Engineer: The target is a response regulator transcription factor from Legionella, or possibly one domain of it. The site is a helical face and its neighbouring loops, and the binder is a nanobody, numbered sequentially rather than by an antibody scheme.

Target sequence: MKKIKLYIVDDNEAICDALFLLLNSVYKDQLELKIFNHPAHFLQQYSPEWDGCLIVDMNIPSMSGLELVQEIKSNPCKLKIFMMSGSAKESIINTQLNYGIDEFIEKPFKTDLFLEKITNLI

Starting binder: ELQLVESGGGLVQAGGSLTVSCAASGRAISDFIMGWSRQAPGKERELVAVIIDDGITAYADTVKGRFTISRDNAKNTLYLQMNSLKPEDTAMYYCAAFDFADGLENYWGQGTQVTVSG

Co-folded model of the target and the binder:
């Protein structure tokens, strides 16, 4: 059975702790999860060889999720990119610019629907 | 605005049981990832249990099999049933609501003290 690798970039540590506990409990050995509370920390470790899925919040104070994606997409990238966005306008801008975002998760959303999207990756 | 008030803490002997409660007002707890965290003196805060609206739960390894998180949406109340308590479970227990859907503020109660003797 192939593990799916999941990377999450979100600056809210408490929410990330809740997600870490929830996702590891639900998916166990089907999922390898890494959480980064700062885009710079993700970029310091990132390699173009990384595969799996990156979930990133569009609105991160120090570096927006879109800027992060633009940085890693400057070279061929194996990651599927799921972007969490609070605005339909942000989603439209990405579509028009073709940033290589595979899916938008538009806020507000229910946590169970988020879990369904993760299950579909496995 | 969501407000959280814990109750039910106290002194209990090792091996005993205790249930703590969290009464919520202002918003429905079904809108959040609800959870319990604890903080012992000199330690970092530890998230021990979470529950989401569809009833999925998750537990830290340190409490799995001994603690049960549950909720009553009609009473807007979250519970933590703690069994087989150990001295290392001694901590201030905090009710938490995580607003993942909107990316807004996390909400915390004032805490309720649980002390396990023995």
């Amino acid at each position: 059975m192939k593990k799916i690798k999941l990377y999450i970039v979100d600056d809210n540590e408490a929410i990330c702790d809740a997600l870490f506990l929830l996702l590891n409990s639900v998916y166990k050995d089907q999922l390898e999860l890494k959480i980064f509370n700062h885009p710079a920390h993700f970029l310091q470790q990132y390699s173009p060889e990384w595969d799996g899925c990156l979930i990133v919040d569009m609105n991160i104070p120090s570096m927006s999720g879109l800027e992060l994606v633009q940085e890693i997409k400057s070279n061929p990238c194996k990651l599927k990119i799921f972007m969490m966005s609070g605005s339909a306008k942000e989603s439209i801008i990405n579509t028009q610019l073709n940033y290589g975002i595979d899916e938008f998760i538009e806020k507000p959303f229910k946590t169970d629907l988020f879990l369904e999207k993760i299950t579909n990756l496995i | 605005e969501l407000q959280l008030v814990e109750s039910g803490g106290g002194l209990v002997q090792a091996g005993g049981s205790l249930t703590v409660s969290c009464a919520a007002s202002g918003r429905a707890i079904s809108d959040f990832i609800m959870g319990w965290s604890r903080q012992a003196p000199g330690k970092e805060r530890e998230l021990v249990a979470v529950i989401i609206d569809d009833g999925i739960t998750a537990y830290a390894d340190t409490v799995k099999g001994r603690f049960t998180i549950s909720r009553d949406n009609a009473k807007n109340t979250l519970y933590l049933q703690m069994n087989s308590l150990k001295p290392e479970d001694t901590a201030m227990y905090y009710c938490a609501a995580f607003d993942f859907a909107d990316g807004l503020e996390n909400y915390w109660g004032q805490g309720t003290q649980v002390t396990v003797s023995g």

How do they meet?

Analyst: Every structure and binding effect here is computed, not measured. Binder framework residue L47 and CDR2 residues V50 and A58 cover the target helix around L21, while binder I52 rests on target T111. In CDR3, F98 and F100 lie against target I15 and its surroundings, and N106 hydrogen-bonds to target N12. Each candidate is compared with the parent sequence, the best design so far.

Engineer: If the A101I variant were built, would it bind better than the parent sequence?

Analyst: Probably not; it is predicted to fall short. In CDR3, alanine only grazes target K107, P108 and F109, whereas isoleucine presses against P108, F109 and K110. The added contact doesn't explain the loss.

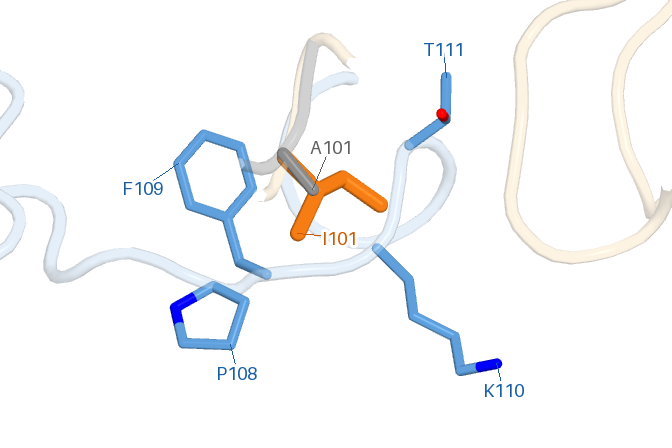
A101I, with the old side chain gray, the new one orange, and target P108, F109, K110 and T111 blue. These views use one predicted model apiece and draw its polar contacts as dashes; a bond that most other predictions lack is treated as absent in the text.

Engineer: Does D31I/Y59R give better affinity?

Analyst: No, far poorer predicted affinity. D31 in CDR1 has no lasting target contact, and Y59 in CDR2 just brushes target L21. The candidate cannot be placed reliably, and such sparse contacts don't reveal which substitution is responsible.

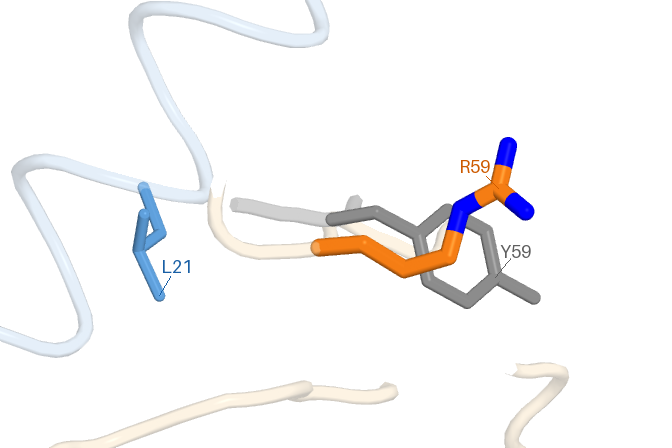
Y59R beside target L21.

Engineer: What consequence does I33S have for binding?

Analyst: Predicted binding becomes much weaker. I33 in CDR1 lightly touches target A18, L19 and T111, and with serine no dependable arrangement emerges. Perhaps its nonpolar bulk supports the binding loops in a way a small polar residue cannot.

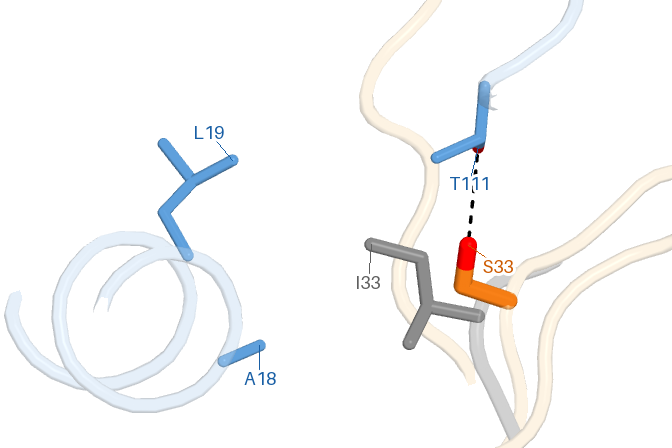
I33S near target A18, L19 and T111.

Engineer: Does I52F reduce binding?

Analyst: No, it increases predicted binding, and this becomes the parent sequence. Isoleucine reaches only target T111, while the larger ring also reaches A18 and L22. The binder shifts, and its D54 now hydrogen-bonds to the backbone and side chain of target T111. These gains apparently outweigh the packing that binder F98 and F100 give up along the helix.

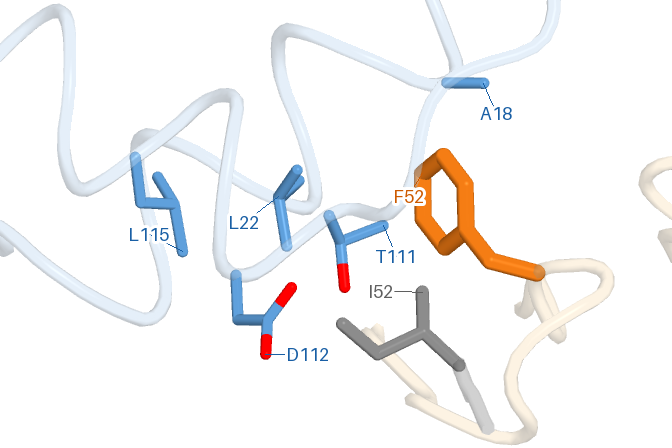
I52F among target A18, L22 and T111.

Engineer: Will the target be bound less tightly after D102S/N106L?

Analyst: Yes, far less tightly in the prediction, which yields no trustworthy complex. Both sit in CDR3, where D102 has no steady partner and N106 hydrogen-bonds to target N12. Leucine's side chain cannot make that bond, a plausible cost, though either substitution could matter.

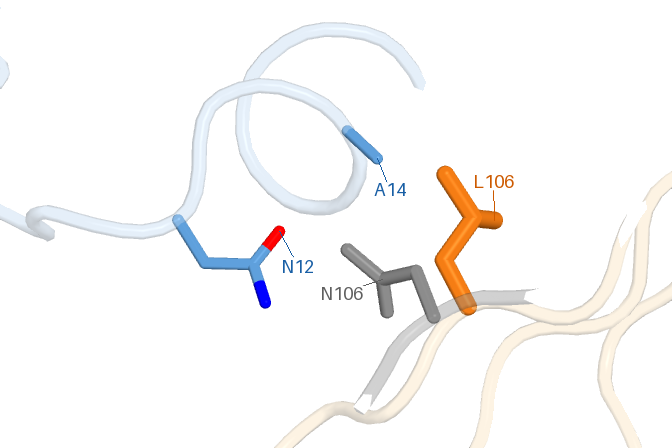
N106L beside target N12 and A14.

Engineer: Supposing A58W/D99Y were made, would it outbind the parent sequence?

Analyst: Probably not; it is expected to fall far short, with no clear placement. Binder A58 sits against target L21, where tryptophan may be too bulky. D99 has no regular target contact, but replacing it could disturb CDR3.

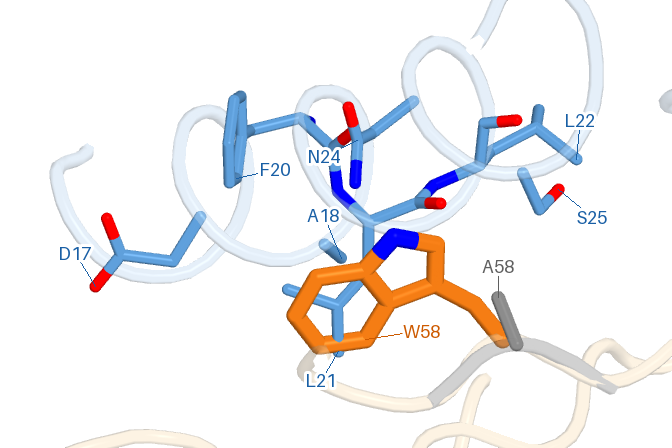
A58W laid onto the earlier design's pose, near target L21, L22, N24 and S25.

Engineer: Does F98M/F100V improve affinity?

Analyst: No, predicted affinity is about equal, so the parent sequence stays. Methionine keeps target A14 and adds I15, while the shorter valine holds target I15 and P108 but lets go of K107 and F109. A gain may be offsetting a loss.

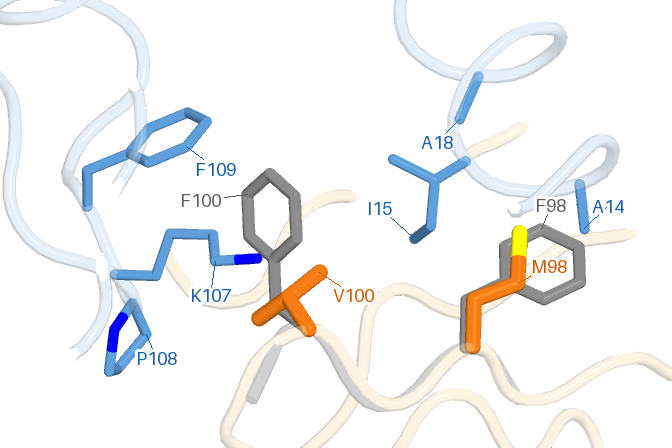
F98M/F100V with target A14, I15, K107, P108 and F109.

Engineer: What does F100L alone do to binding?

Analyst: Modelled binding becomes weaker. Leucine retains target I15, P108 and F109 but misses K107. Binder D54 also stops packing against target T111, and framework D61 loses a hydrogen bond to target N24. Leucine probably spans this patch less well than the ring.

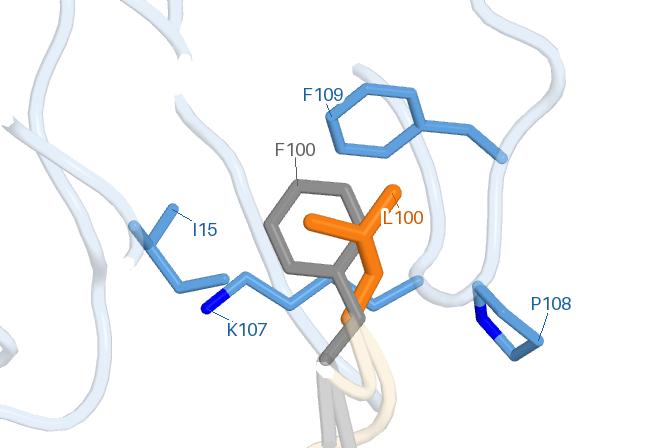
F100L against target I15, K107, P108 and F109.

Engineer: Does F100L/N106Y reduce binding?

Analyst: Yes, predicted binding drops sharply. Leucine now holds only target I15, and tyrosine trades the bond with target N12 for packing against A14. Binder D54 loses its hydrogen bonds to target T111, which bonds to binder D53 instead. Since F100L alone costs less, N106Y seems to add harm.

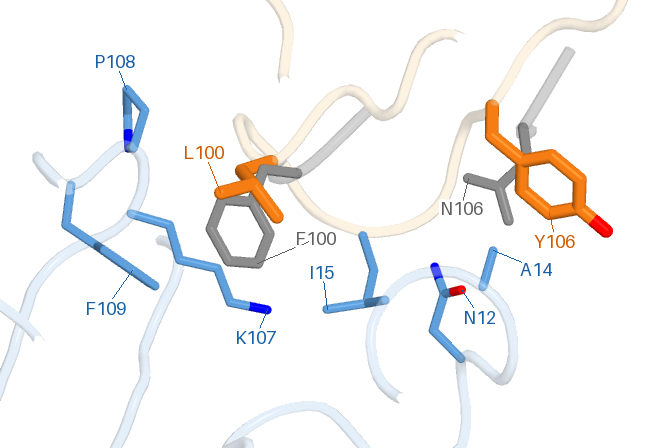
F100L/N106Y with target N12, A14, I15 and P108.

Engineer: Will the target be held less tightly after D54H/D102R?

Analyst: Yes, much less tightly, as modelled. Histidine gives up the bonds to target T111 and merely skims K110, while position 102 has no steady contact before or after. Binder D53 takes over those bonds without rescuing the candidate. Both substitutions remove a negative charge, and their effects can't be separated.

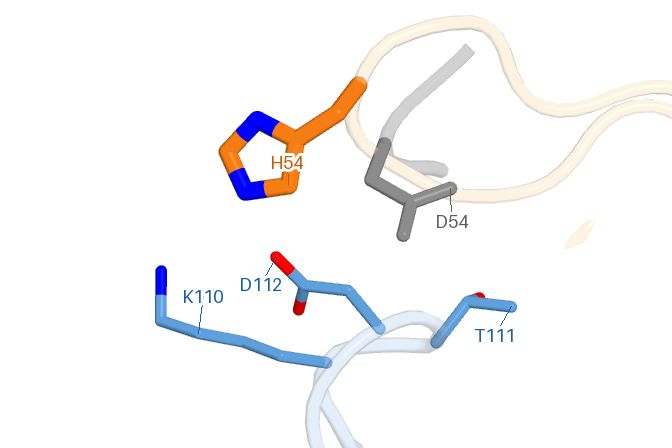
D54H near target K110, T111 and D112.

Engineer: If I56A/F100M were built, would it beat the parent sequence at binding?

Analyst: Most likely yes, by the prediction, and both substitutions carry forward. In CDR2, I56 only grazes target L22 and T111, whereas alanine settles against T111. Methionine releases target I15 but keeps K107, P108 and F109. The smaller residue may let CDR2 sit closer, though neither substitution is tested alone.

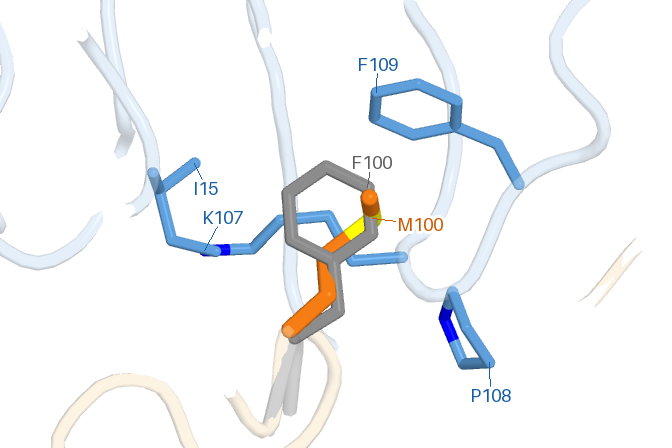
F100M with target I15, K107, P108 and F109.

Engineer: Does F52Y/D54G/M100P give better affinity?

Analyst: No, computed affinity is far poorer, and the binder's position is uncertain. Tyrosine adds a hydroxyl to a ring that faces nonpolar target A18 and L22. Glycine removes the side chain bonded to target T111, and proline constrains CDR3 where it meets target K107 through F109. Any of these could hurt.

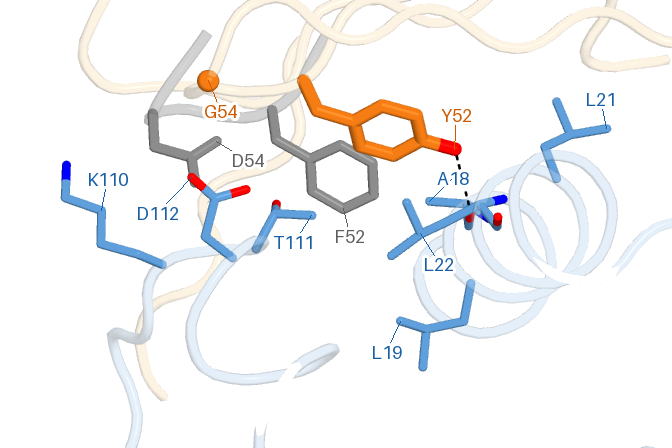
F52Y/D54G near target A18, L22, K110 and T111.

Engineer: How does I33V/D54G/L104F affect binding?

Analyst: It is predicted to become much weaker. Valine, like isoleucine, hardly touches target A18, and in CDR3 phenylalanine firms up a faint contact with target N12. Glycine loses the hold on target K110 and T111, which looks the likeliest cause, although it isn't isolated.

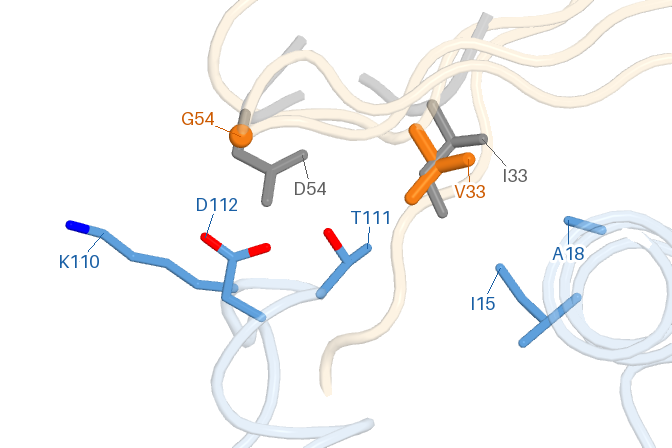
I33V/D54G with target I15, A18, K110 and T111.

Engineer: Does D54Q/F98M/A101F reduce binding?

Analyst: Yes, the predicted reduction is large. Methionine adds target I15 to A14, and phenylalanine adds target G86 to P108. But glutamine only brushes target T111 and D112, and binder D61 loses target N24. Extra CDR3 packing apparently cannot replace those hydrogen bonds.

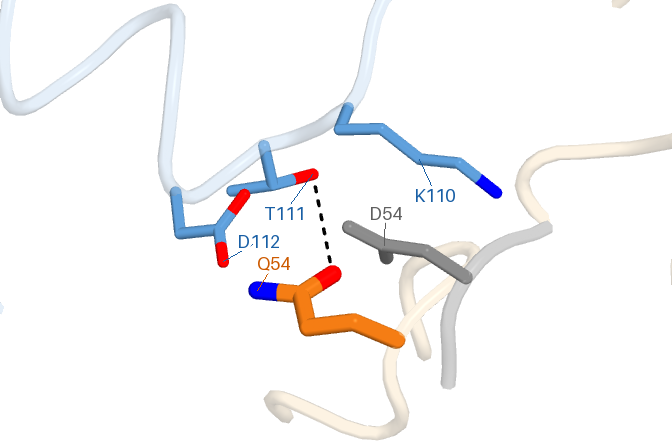
D54Q beside target K110, T111 and D112.

Engineer: Will binding be less tight after D54T/Y59I?

Analyst: Yes, it is expected to be far less tight. Threonine lies against target D112 instead of bonding to T111, and isoleucine loses tyrosine's light touch on target L21. Binder F52 also leaves target A18, and binder A56 leaves target T111, suggesting that CDR2 as a whole sits less well.

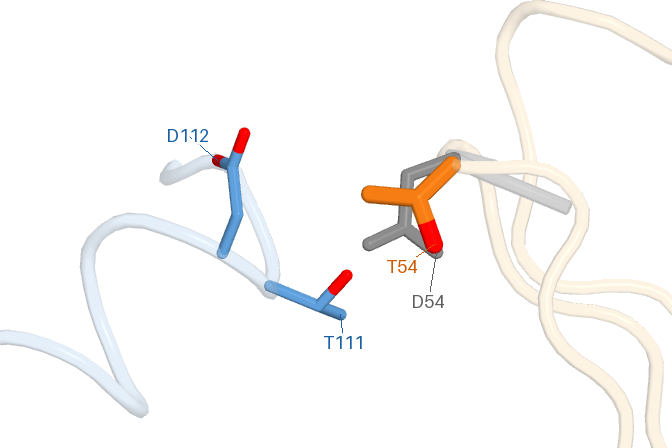
D54T near target T111 and D112, with the old binder laid onto the new pose.

Engineer: Assuming D54L were built on its own, would it bind better than the parent sequence?

Analyst: Probably not; it is predicted to fall far short. Leucine rests on target K110, but its side chain cannot hydrogen-bond to T111, and binder A56 and D61 lose their contacts too. This isolates position 54. Aspartate's short, hydrogen-bond-accepting side chain seems worth more than relief from the like charge of nearby target D112.

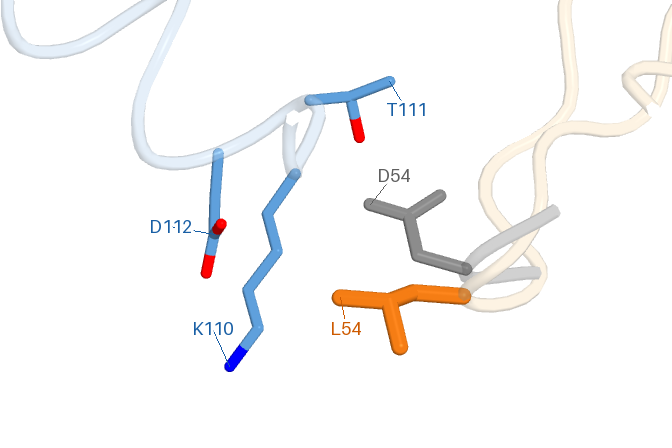
D54L with target K110, T111 and D112.

Engineer: Does D53Q/M100F/L104G improve affinity?

Analyst: Yes, predicted affinity is better, and this becomes the parent sequence. The restored phenylalanine trades target P108 for I15, keeping K107 and F109. Position 53 still only grazes target P108, as 104 does target N12. Elsewhere, binder V50 gains target A18, binder D102 bonds to the backbone of target G86, and binder N106 regains its bond to target N12. Glycine's flexibility may help CDR3 settle, but the credit belongs to the set.

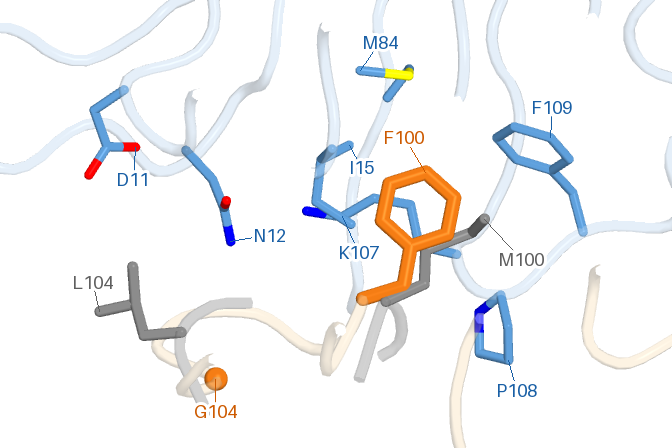
M100F/L104G among target N12, I15, K107, P108 and F109.

Engineer: What consequence does D54N/F100N have for binding?

Analyst: Computed binding becomes much weaker. Binder N54 resembles aspartate in shape but is uncharged, and it scarcely touches target T111. Binder N100 meets target I15 and P108, losing K107 and F109. Both the missing hydrogen bonds and a polar group in a largely nonpolar patch may contribute.

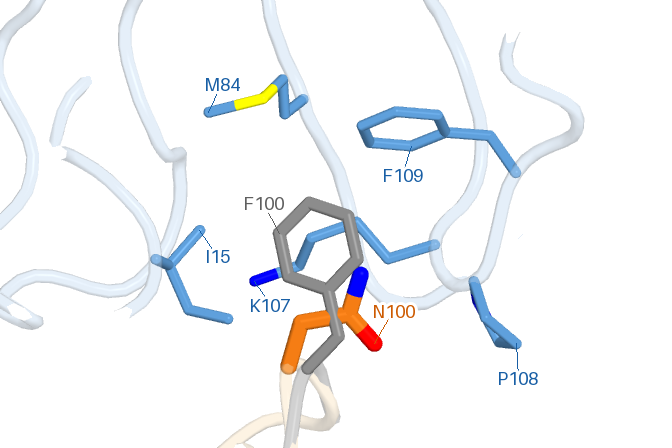
F100N near target I15, K107, P108 and F109.

Engineer: Which design is best overall?

Analyst: The one that differs from the start by I52F/D53Q/I56A/L104G. It is predicted to bind far better than the start, and its interface is modelled with confidence.

Final binder: ELQLVESGGGLVQAGGSLTVSCAASGRAISDFIMGWSRQAPGKERELVAVIFQDGATAYADTVKGRFTISRDNAKNTLYLQMNSLKPEDTAMYYCAAFDFADGGENYWGQGTQVTVSG

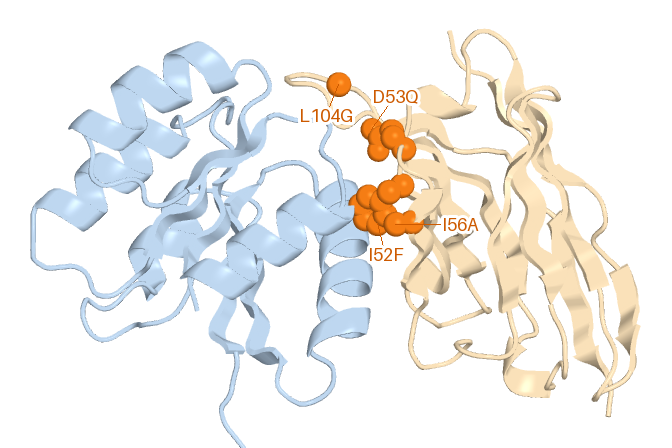
The final complex, with the target pale blue, the binder pale orange and side chains that differ from the start as orange spheres.

Engineer: So what does this target want from a binder?

Analyst: In CDR2, the predictions favor phenylalanine at 52, bridging target A18, L22 and T111, and aspartate at 54, hydrogen-bonded to that same threonine. Single substitutions support both choices. Around them, nonpolar binder L47, V50 and A58 cover the helix near target L21, and a small A56 fits against target T111.

In CDR3, they favor a large nonpolar residue at 100, phenylalanine or methionine, that reaches target K107 and F109, with binder F98 against target A14. Polar contacts complete the final interface: binder N106 with target N12, binder D61 with target N24, and binder D102 with the backbone of target G86 and, through a salt bridge, target K107. Binder Q53, A56 and G104 are supported only in combination with other substitutions.

The predictions argue against serine at 33, leucine at 100 and isoleucine at 101. Every candidate that replaces binder D54, D102 or N106 also fares far worse, though only D54 is changed alone. Above all, they disfavor adding packing at the expense of the hydrogen bonds between binder D54 and target T111.